Biochemist: The target is the transcriptional regulator MraZ from Chloroflexota, possibly just one domain of it: MFLGEYEHTIDDKGRLAIPARFRDALSEGVVITRGFDRCLMGFPRGVWEELARQVSSLPIGSEETRQLQRMLFSGAADMSLDRQGRILIPQNLREFAELGDQAVIAGLNRHFEIWSPRRWQNVLSAMDANASLFAQKLAELRF

The starting design is a 71-residue minibinder: SNEEEIKEAVEDMTKTAEELAKKFSPEDRKKLLSGVDKITELAQNGEFESAEELMQFFFAFIVYFLLSINQ

Folding the sequences together gives this model.
Amino acid sequence: MFLGEYEHTIDDKGRLAIPARFRDALSEGVVITRGFDRCLMGFPRGVWEELARQVSSLPIGSEETRQLQRMLFSGAADMSLDRQGRILIPQNLREFAELGDQAVIAGLNRHFEIWSPRRWQNVLSAMDANASLFAQKLAELRF
Amino acid sequence: SNEEEIKEAVEDMTKTAEELAKKFSPEDRKKLLSGVDKITELAQNGEFESAEELMQFFFAFIVYFLLSINQ
Repeated sequence: MFLGEYEHTIDDKGRLAIPARFRDALSEGVVITRGFDRCLMGFPRGVWEELARQVSSLPIGSEETRQLQRMLFSGAADMSLDRQGRILIPQNLREFAELGDQAVIAGLNRHFEIWSPRRWQNVLSAMDANASLFAQKLAELRF
Repeated sequence: SNEEEIKEAVEDMTKTAEELAKKFSPEDRKKLLSGVDKITELAQNGEFESAEELMQFFFAFIVYFLLSINQ
């Protein structure tokens, strides 16, 4: 169960310490992939495998399904925490999410997200101002 | 046109969603299609700047829907 938000540094090699409270759920591995609003999504391996199974079972005849599969799978990085509880975020994913030397790690129960601090503040400000953002619009549709 | 591309994307989204719905329980099907109706309303209200943005939003919805039903 991933709860809360944490701001951690990214070192010059692209390593990000995962909050200690998140590490037990990631003991079997973690998958990082592109999110849908210039963030990254992180999954425990088991959660990822179930999601991947479901997405792979979608009808592949539609271009929409193929686009979703490319978005989700082609950039995904499968890894393990190092001895210090860190992940190595590949450069292409750091560039996608516009990560510098700081990141916000936000828990979303069964997965987590990694945001630049500036973009995370935009998300929080939109929620307060009742403004529409991609992630906020999507949250309003969640079950 | 951009507006025409968005309308085509809404139609493609709806067709894909109806095909996907056949795989799910009546309860989950209702949630899926209700979410698609709301996305359609957002598109009609000019909330998407491009067909690409609409389709990315639909993909995000599908992923989060799938995560929600696998509890």

Where do they meet?

Structural biologist: The target offers a hydrophobic surface including F36, F43, L51, L58, P59 and L68, bordered by polar residues such as D37, Q54, E64, H111 and E113. The binder has three helices and lays the third across that surface. All the structures and binding changes here are computed predictions, not measurements.

Biochemist: Binder D12 sits by the like-charged target E64, Y64 hydrogen-bonds to target E113, and N70 to target Q54. Would D12Y, Y64K and N70A together mature affinity?

Structural biologist: No, predicted affinity erodes. Y12 gains hydrogen bonds to target S62 and T65, but K64 turns to the backbone of target L138 and L141, and A70 loses the Q54 bond. The new contacts may not repay the lost ones.

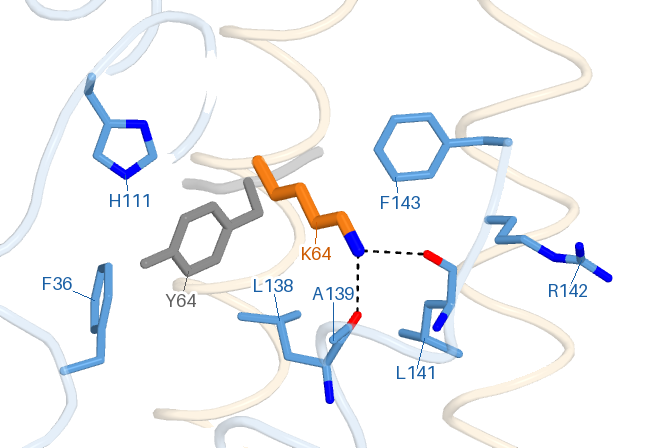
Y64K near target H111, L138 and L141, with the old side chain gray, the new one orange and target residues blue. Here and below, any dashes link polar atoms that lie close in one sampled model; the text goes by what most predictions agree on, which may be fewer bonds.

Biochemist: Binder I69 grazes target Q54, while N70 also rests on target E50. How would I69L with N70Y change the interaction?

Structural biologist: It is predicted to change little, so the starting design remains the current lead. L69 makes no lasting contact, and Y70 lies against target Q54, perhaps replacing the hydrogen bond with comparable packing.

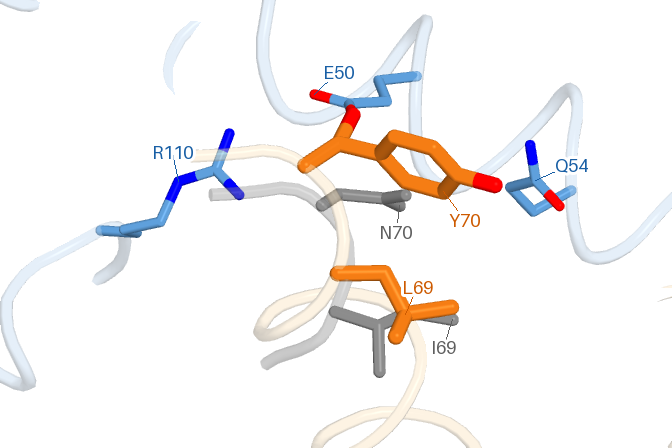
I69L and N70Y beside target E50, Q54 and R110.

Biochemist: Binder L20 touches target L58 and P59, F59 touches target F36, E64, Q67 and L68, and Y64 meets target H111 and E113. With L20W, F59S and Y64W, would the binder hold more firmly?

Structural biologist: No, the modelled hold is about the same. S59 keeps only target F36 and W64 moves to target R142, while W20 extends to target E64 and T65. Gains along the first helix may offset the losses.

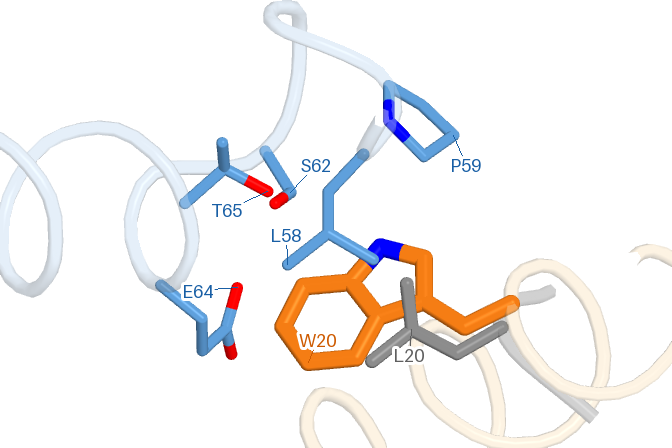
L20W with target L58, P59, E64 and T65.

Biochemist: Binder D12 neighbors target E64, while A60 and V63 both lie against target F36. Would D12R, A60M and V63W be affinity-maturing?

Structural biologist: No, computed affinity falls. The variant has no reliable placement, so crowding around target F36 is only a guess.

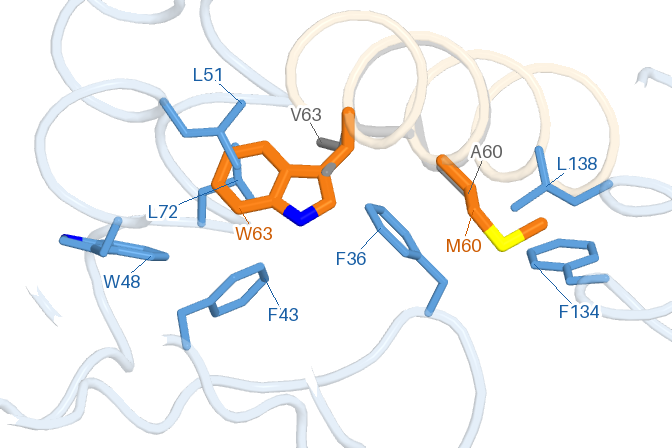
A60M and V63W among target F36, L51 and F134.

Biochemist: The backbone of binder E47 bonds to target K137, and Q56 touches target F134. What would E47Q and Q56Y do to the interaction?

Structural biologist: Its predicted strength holds steady. Q47 keeps the bond, and Y56 adds hydrogen bonds to the backbone of target G35 and F36. The contacts don't explain why that brings no gain.

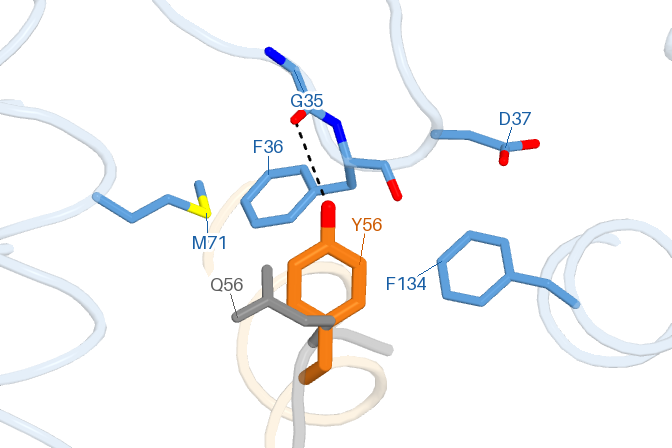
Q56Y near target G35, F36, M71 and F134.

Biochemist: Binder F24, in a loop, has no regular target contact, and S68 brushes target F143. Would F24D and S68D give a firmer hold?

Structural biologist: No, a far looser one is predicted, with no dependable pose. Charges in hydrophobic surroundings might disturb the binder's fold or the interface.

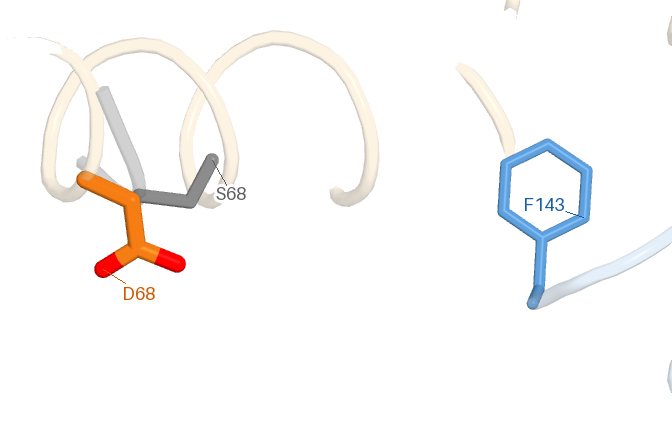
S68D beside target F143.

Biochemist: Binder K23 bonds to the backbone of target S57, and Y64 contacts target H111, E113 and L138. Would K23R with Y64I mature affinity?

Structural biologist: No, predicted affinity stays flat. R23 only skims target S57 and L58, and I64 keeps just target L138. Both hydrogen bonds seem dispensable in this setting.

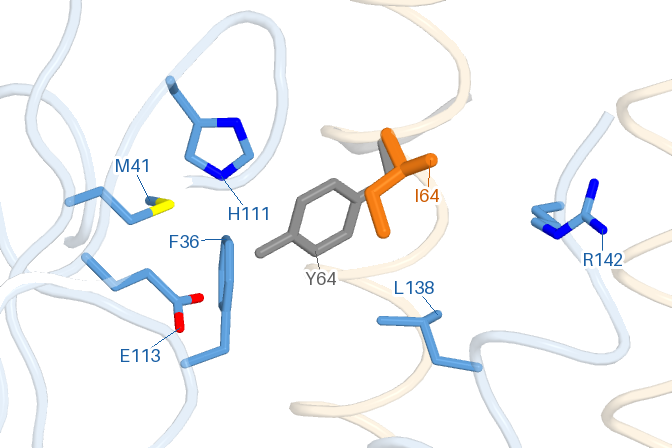
Y64I with target H111, E113 and L138.

Biochemist: Binder L20 rests on target L58 and P59, and K31, in the second helix, hardly reaches target F143. How would L20E and K31R affect the interaction?

Structural biologist: They are predicted to strengthen it, and this variant becomes the current lead. E20 keeps both partners, R31 settles against target F143, and binder F59 shifts toward target V55 and Q69. Arginine's broad face may suit an aromatic ring, though neither substitution is tested alone.

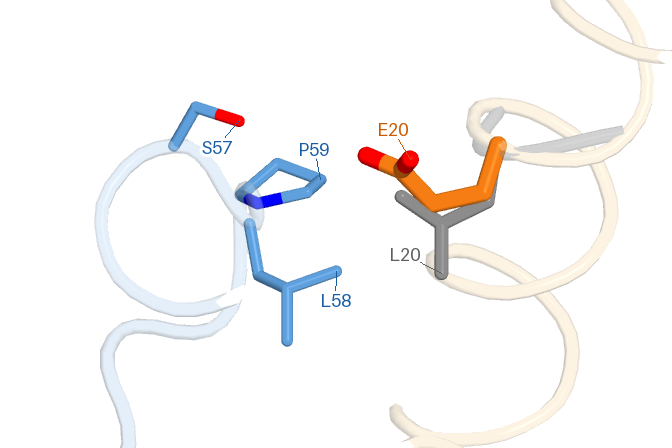
L20E near target S57, L58 and P59, with the old binder laid onto the new pose.

Biochemist: In that lead, binder E52 touches target E64, and A60 touches target F36 and F134. Would E52Q and A60K tighten the hold?

Structural biologist: No, the expected hold is much weaker. No trustworthy pose emerges to show why, although a long lysine may be hard to accommodate in this variant.

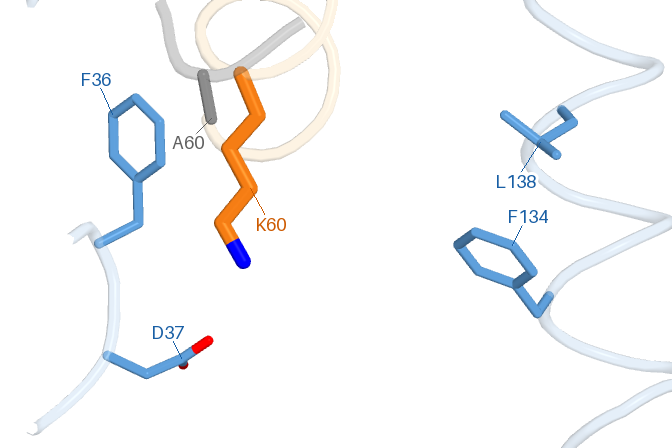
A60K with target F36, D37, F134 and L138.

Biochemist: Binder E19 leans on target P59, and L66 on target L51 and Q54. Would E19D with L66A count as affinity maturation?

Structural biologist: No, predicted affinity drops sharply, and the placement is uncertain. Both side chains get shorter, plausibly removing packing that seats the helices.

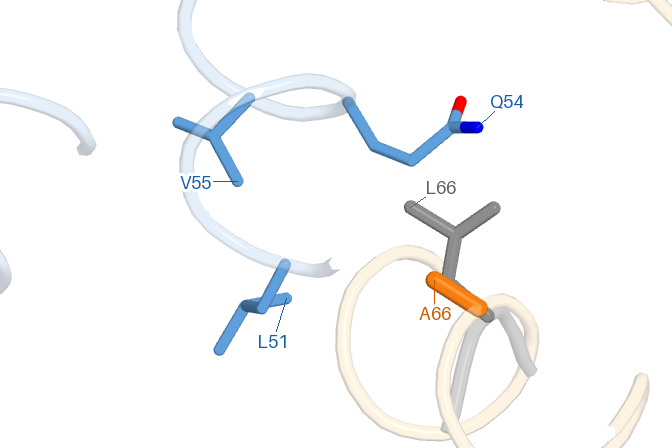
L66A opposite target L51, Q54 and V55.

Biochemist: Binder A9 has no stable target contact, T16 touches target P59, and A60 meets target F36 and F134. How would A9L, T16I and A60K change the interaction?

Structural biologist: They strengthen it in the prediction, and all three join the current lead. L9 reaches target E64, I16 covers target P59 and S62, and K60 lies along target F36 while forming a salt bridge with target D37. Since A60K fares badly alongside E52Q, its value probably depends on the accompanying substitutions.

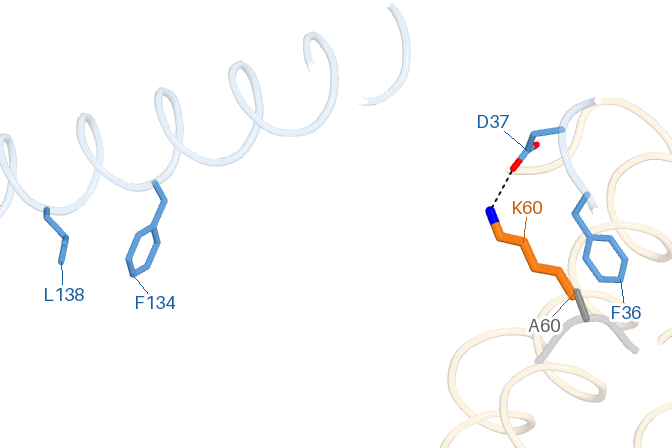
A60K beside target F36 and D37.

Biochemist: Binder I16 now contacts target P59 and S62, and L67 sits among target F43, L51 and H111. With I16L and L67Y, would the binder grip more firmly?

Structural biologist: No, far less firmly by prediction, and without a credible pose. Tyrosine may be too bulky for that pocket, or position 16 may need isoleucine's shape.

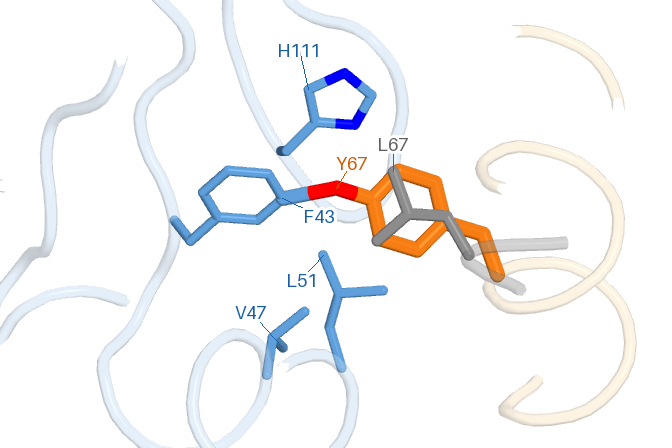
L67Y among target F43, V47, L51 and H111.

Biochemist: Take that same I16, plus binder Q71, which grazes target R110. Would I16V and Q71R mature affinity?

Structural biologist: No, computed affinity erodes severely. V16 keeps target P59 but loses S62, while R71 still grazes target R110. Lost packing and neighboring positive charges could both hurt, though such modest contact changes hardly explain so large a drop.

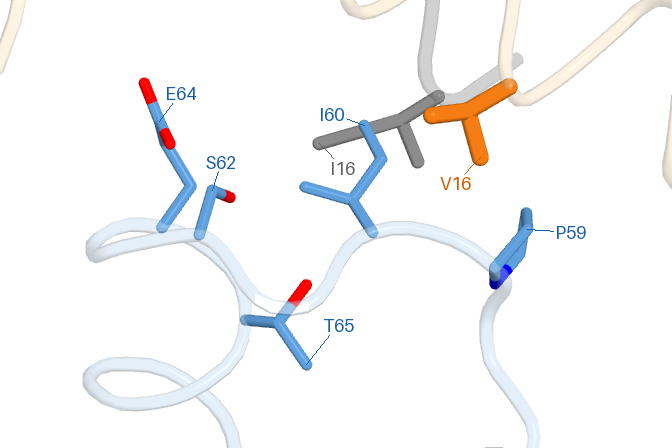
I16V near target P59 and S62.

Biochemist: Binder E19 touches target P59, K23 bonds to target S57, and L67 nestles against target F43 and L51. What would E19A, K23E and L67Y do to binding?

Structural biologist: They are expected to weaken it greatly, leaving no clear pose. Both variants containing L67Y fare poorly, which suggests a size limit there without isolating it.

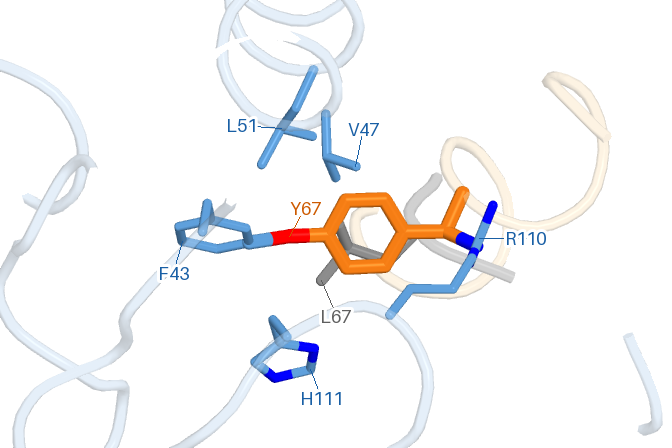
L67Y with target F43, L51, R110 and H111.

Biochemist: Binder K23 and Y64 hydrogen-bond to target S57 and E113, respectively. Would K23Q and Y64E make the hold firmer?

Structural biologist: No, the modelled hold loosens. Q23 scarcely reaches target S57, and binder E64 has no consistent contact, perhaps because target E113 repels it.

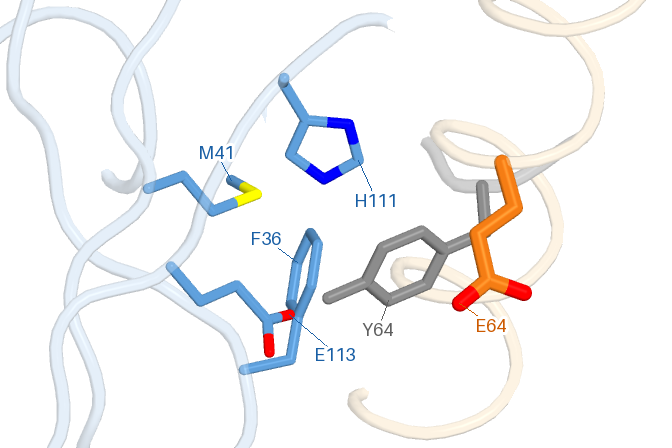
Y64E near target H111 and E113.

Biochemist: Binder F59 contacts target F36, E64, Q67 and L68, and K60 pairs with target D37. Would F59Y with K60N be affinity-maturing?

Structural biologist: No, predicted affinity falls steeply. Y59 bonds to the backbone of target E64 but leaves Q67, N60 loses the salt bridge, and binder Y64 loses its bond to target E113. Those broken polar links may outweigh the new one.

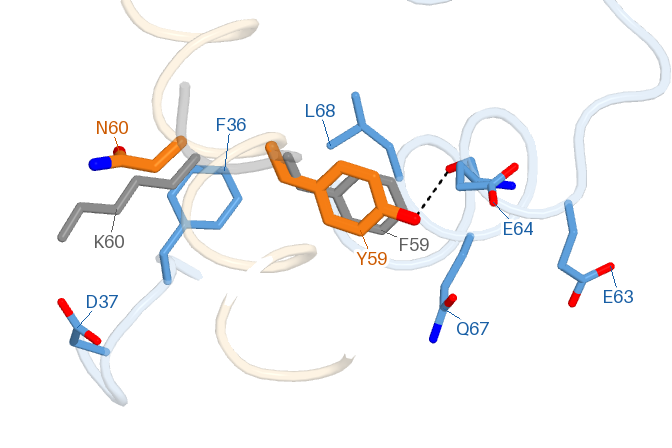
F59Y and K60N with target F36, D37, E64 and L68.

Biochemist: Binder K23 bonds to target S57, F59 has those same partners, and N70 meets target E50 and Q54. How would K23L, F59M and N70Y alter the interaction?

Structural biologist: They are predicted to weaken it. L23 lets go of target S57 and M59 loses target E64, while Y70 preserves its position's contacts. That makes the first two substitutions the likelier causes.

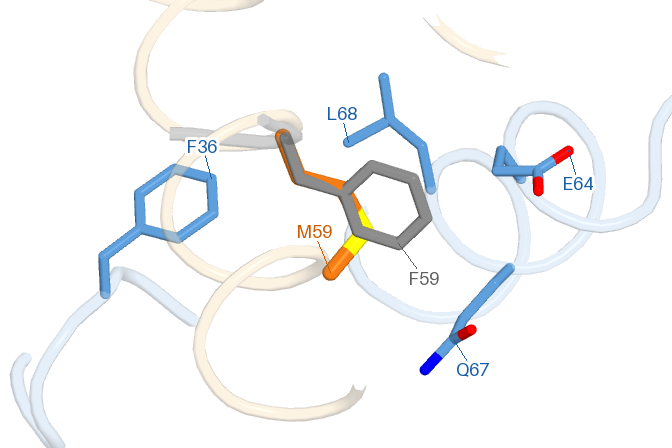
F59M among target F36, E64, Q67 and L68.

Biochemist: Binder E19 rests on target P59, while F59 and V63 share target F36 and L68. With E19F, F59R and V63F, would the binder hold tighter?

Structural biologist: No, the computed hold is far weaker. F63 reaches further, to target M41, F43 and L72, but F19 loses contact, R59 leaves target F36, and binder Y64 leaves target H111 and E113. Extra bulk and charge at the hydrophobic center may unseat the helix.

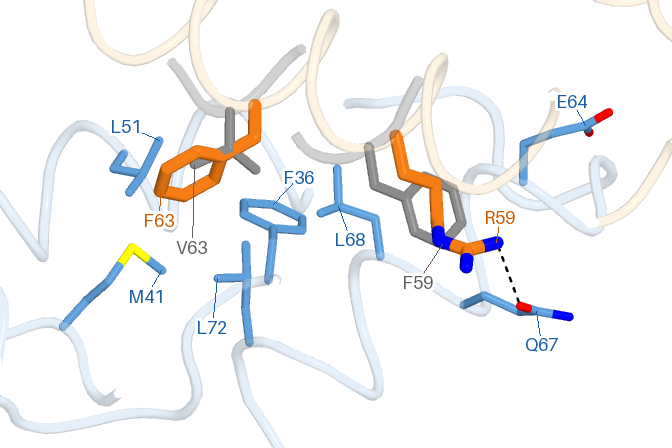
V63F and F59R with target F36, M41, Q67 and L72.

Biochemist: Neither binder F57 nor I62 steadily touches the target in the current lead. Would F57A with I62L mature affinity?

Structural biologist: Yes, predicted affinity improves, and both substitutions are kept. A57 stays out of contact, while L62 meets target L58. Leucine's different branching may supply that reach, though removing the phenyl ring could also contribute.

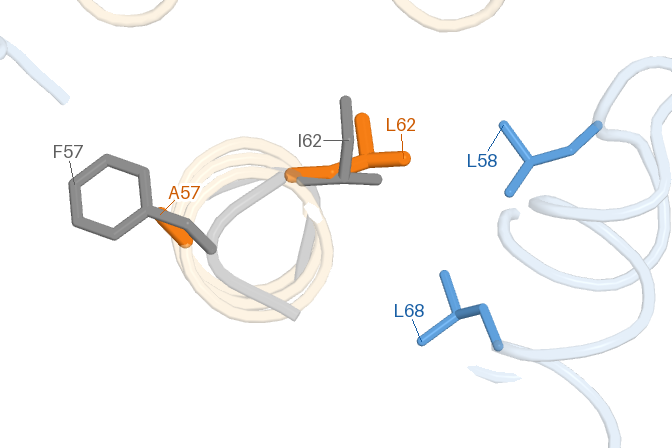
I62L and F57A with target L58 and L68.

Biochemist: Which design is best overall?

Structural biologist: That variant, which carries A9L, T16I, L20E, K31R, F57A, A60K and I62L. It is predicted to bind far better than the start, with a confidently modelled interface: SNEEEIKELVEDMTKIAEEEAKKFSPEDRKRLLSGVDKITELAQNGEFESAEELMQAFFKFLVYFLLSINQ

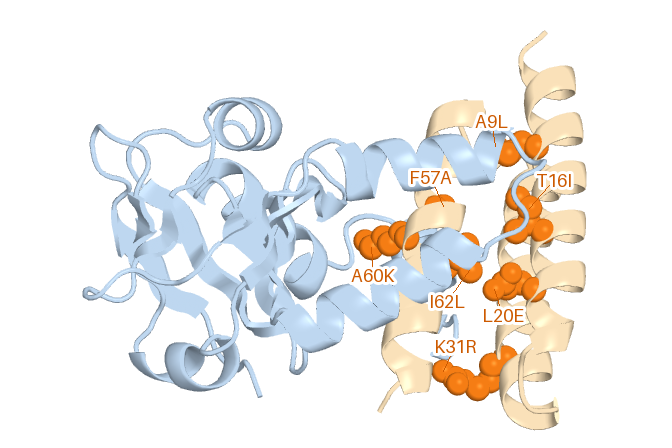
The final complex, with the target pale blue, the binder pale orange and side chains that differ from the start as orange spheres.

Biochemist: So what does this target want from a binder?

Structural biologist: The predictions favor a hydrophobic face on the third helix: binder F59 and V63 over target F36 and L68, L62 against target L58, and L66 and L67 around target L51. Polar partners ring it, with binder K60 pairing with target D37, E47 with target K137, Y64 with target E113, N70 with target Q54 and K23 with target S57. On the first helix, they favor aliphatic L9 and I16 against target E64 and S62.

They disfavor variants with aromatic bulk at binder positions 63 or 67, charge at 59 or 64, aspartates at 24 and 68, a shortened 66, or even close substitutes for I16. Because the substitutions come in groups, each of those preferences remains an inference.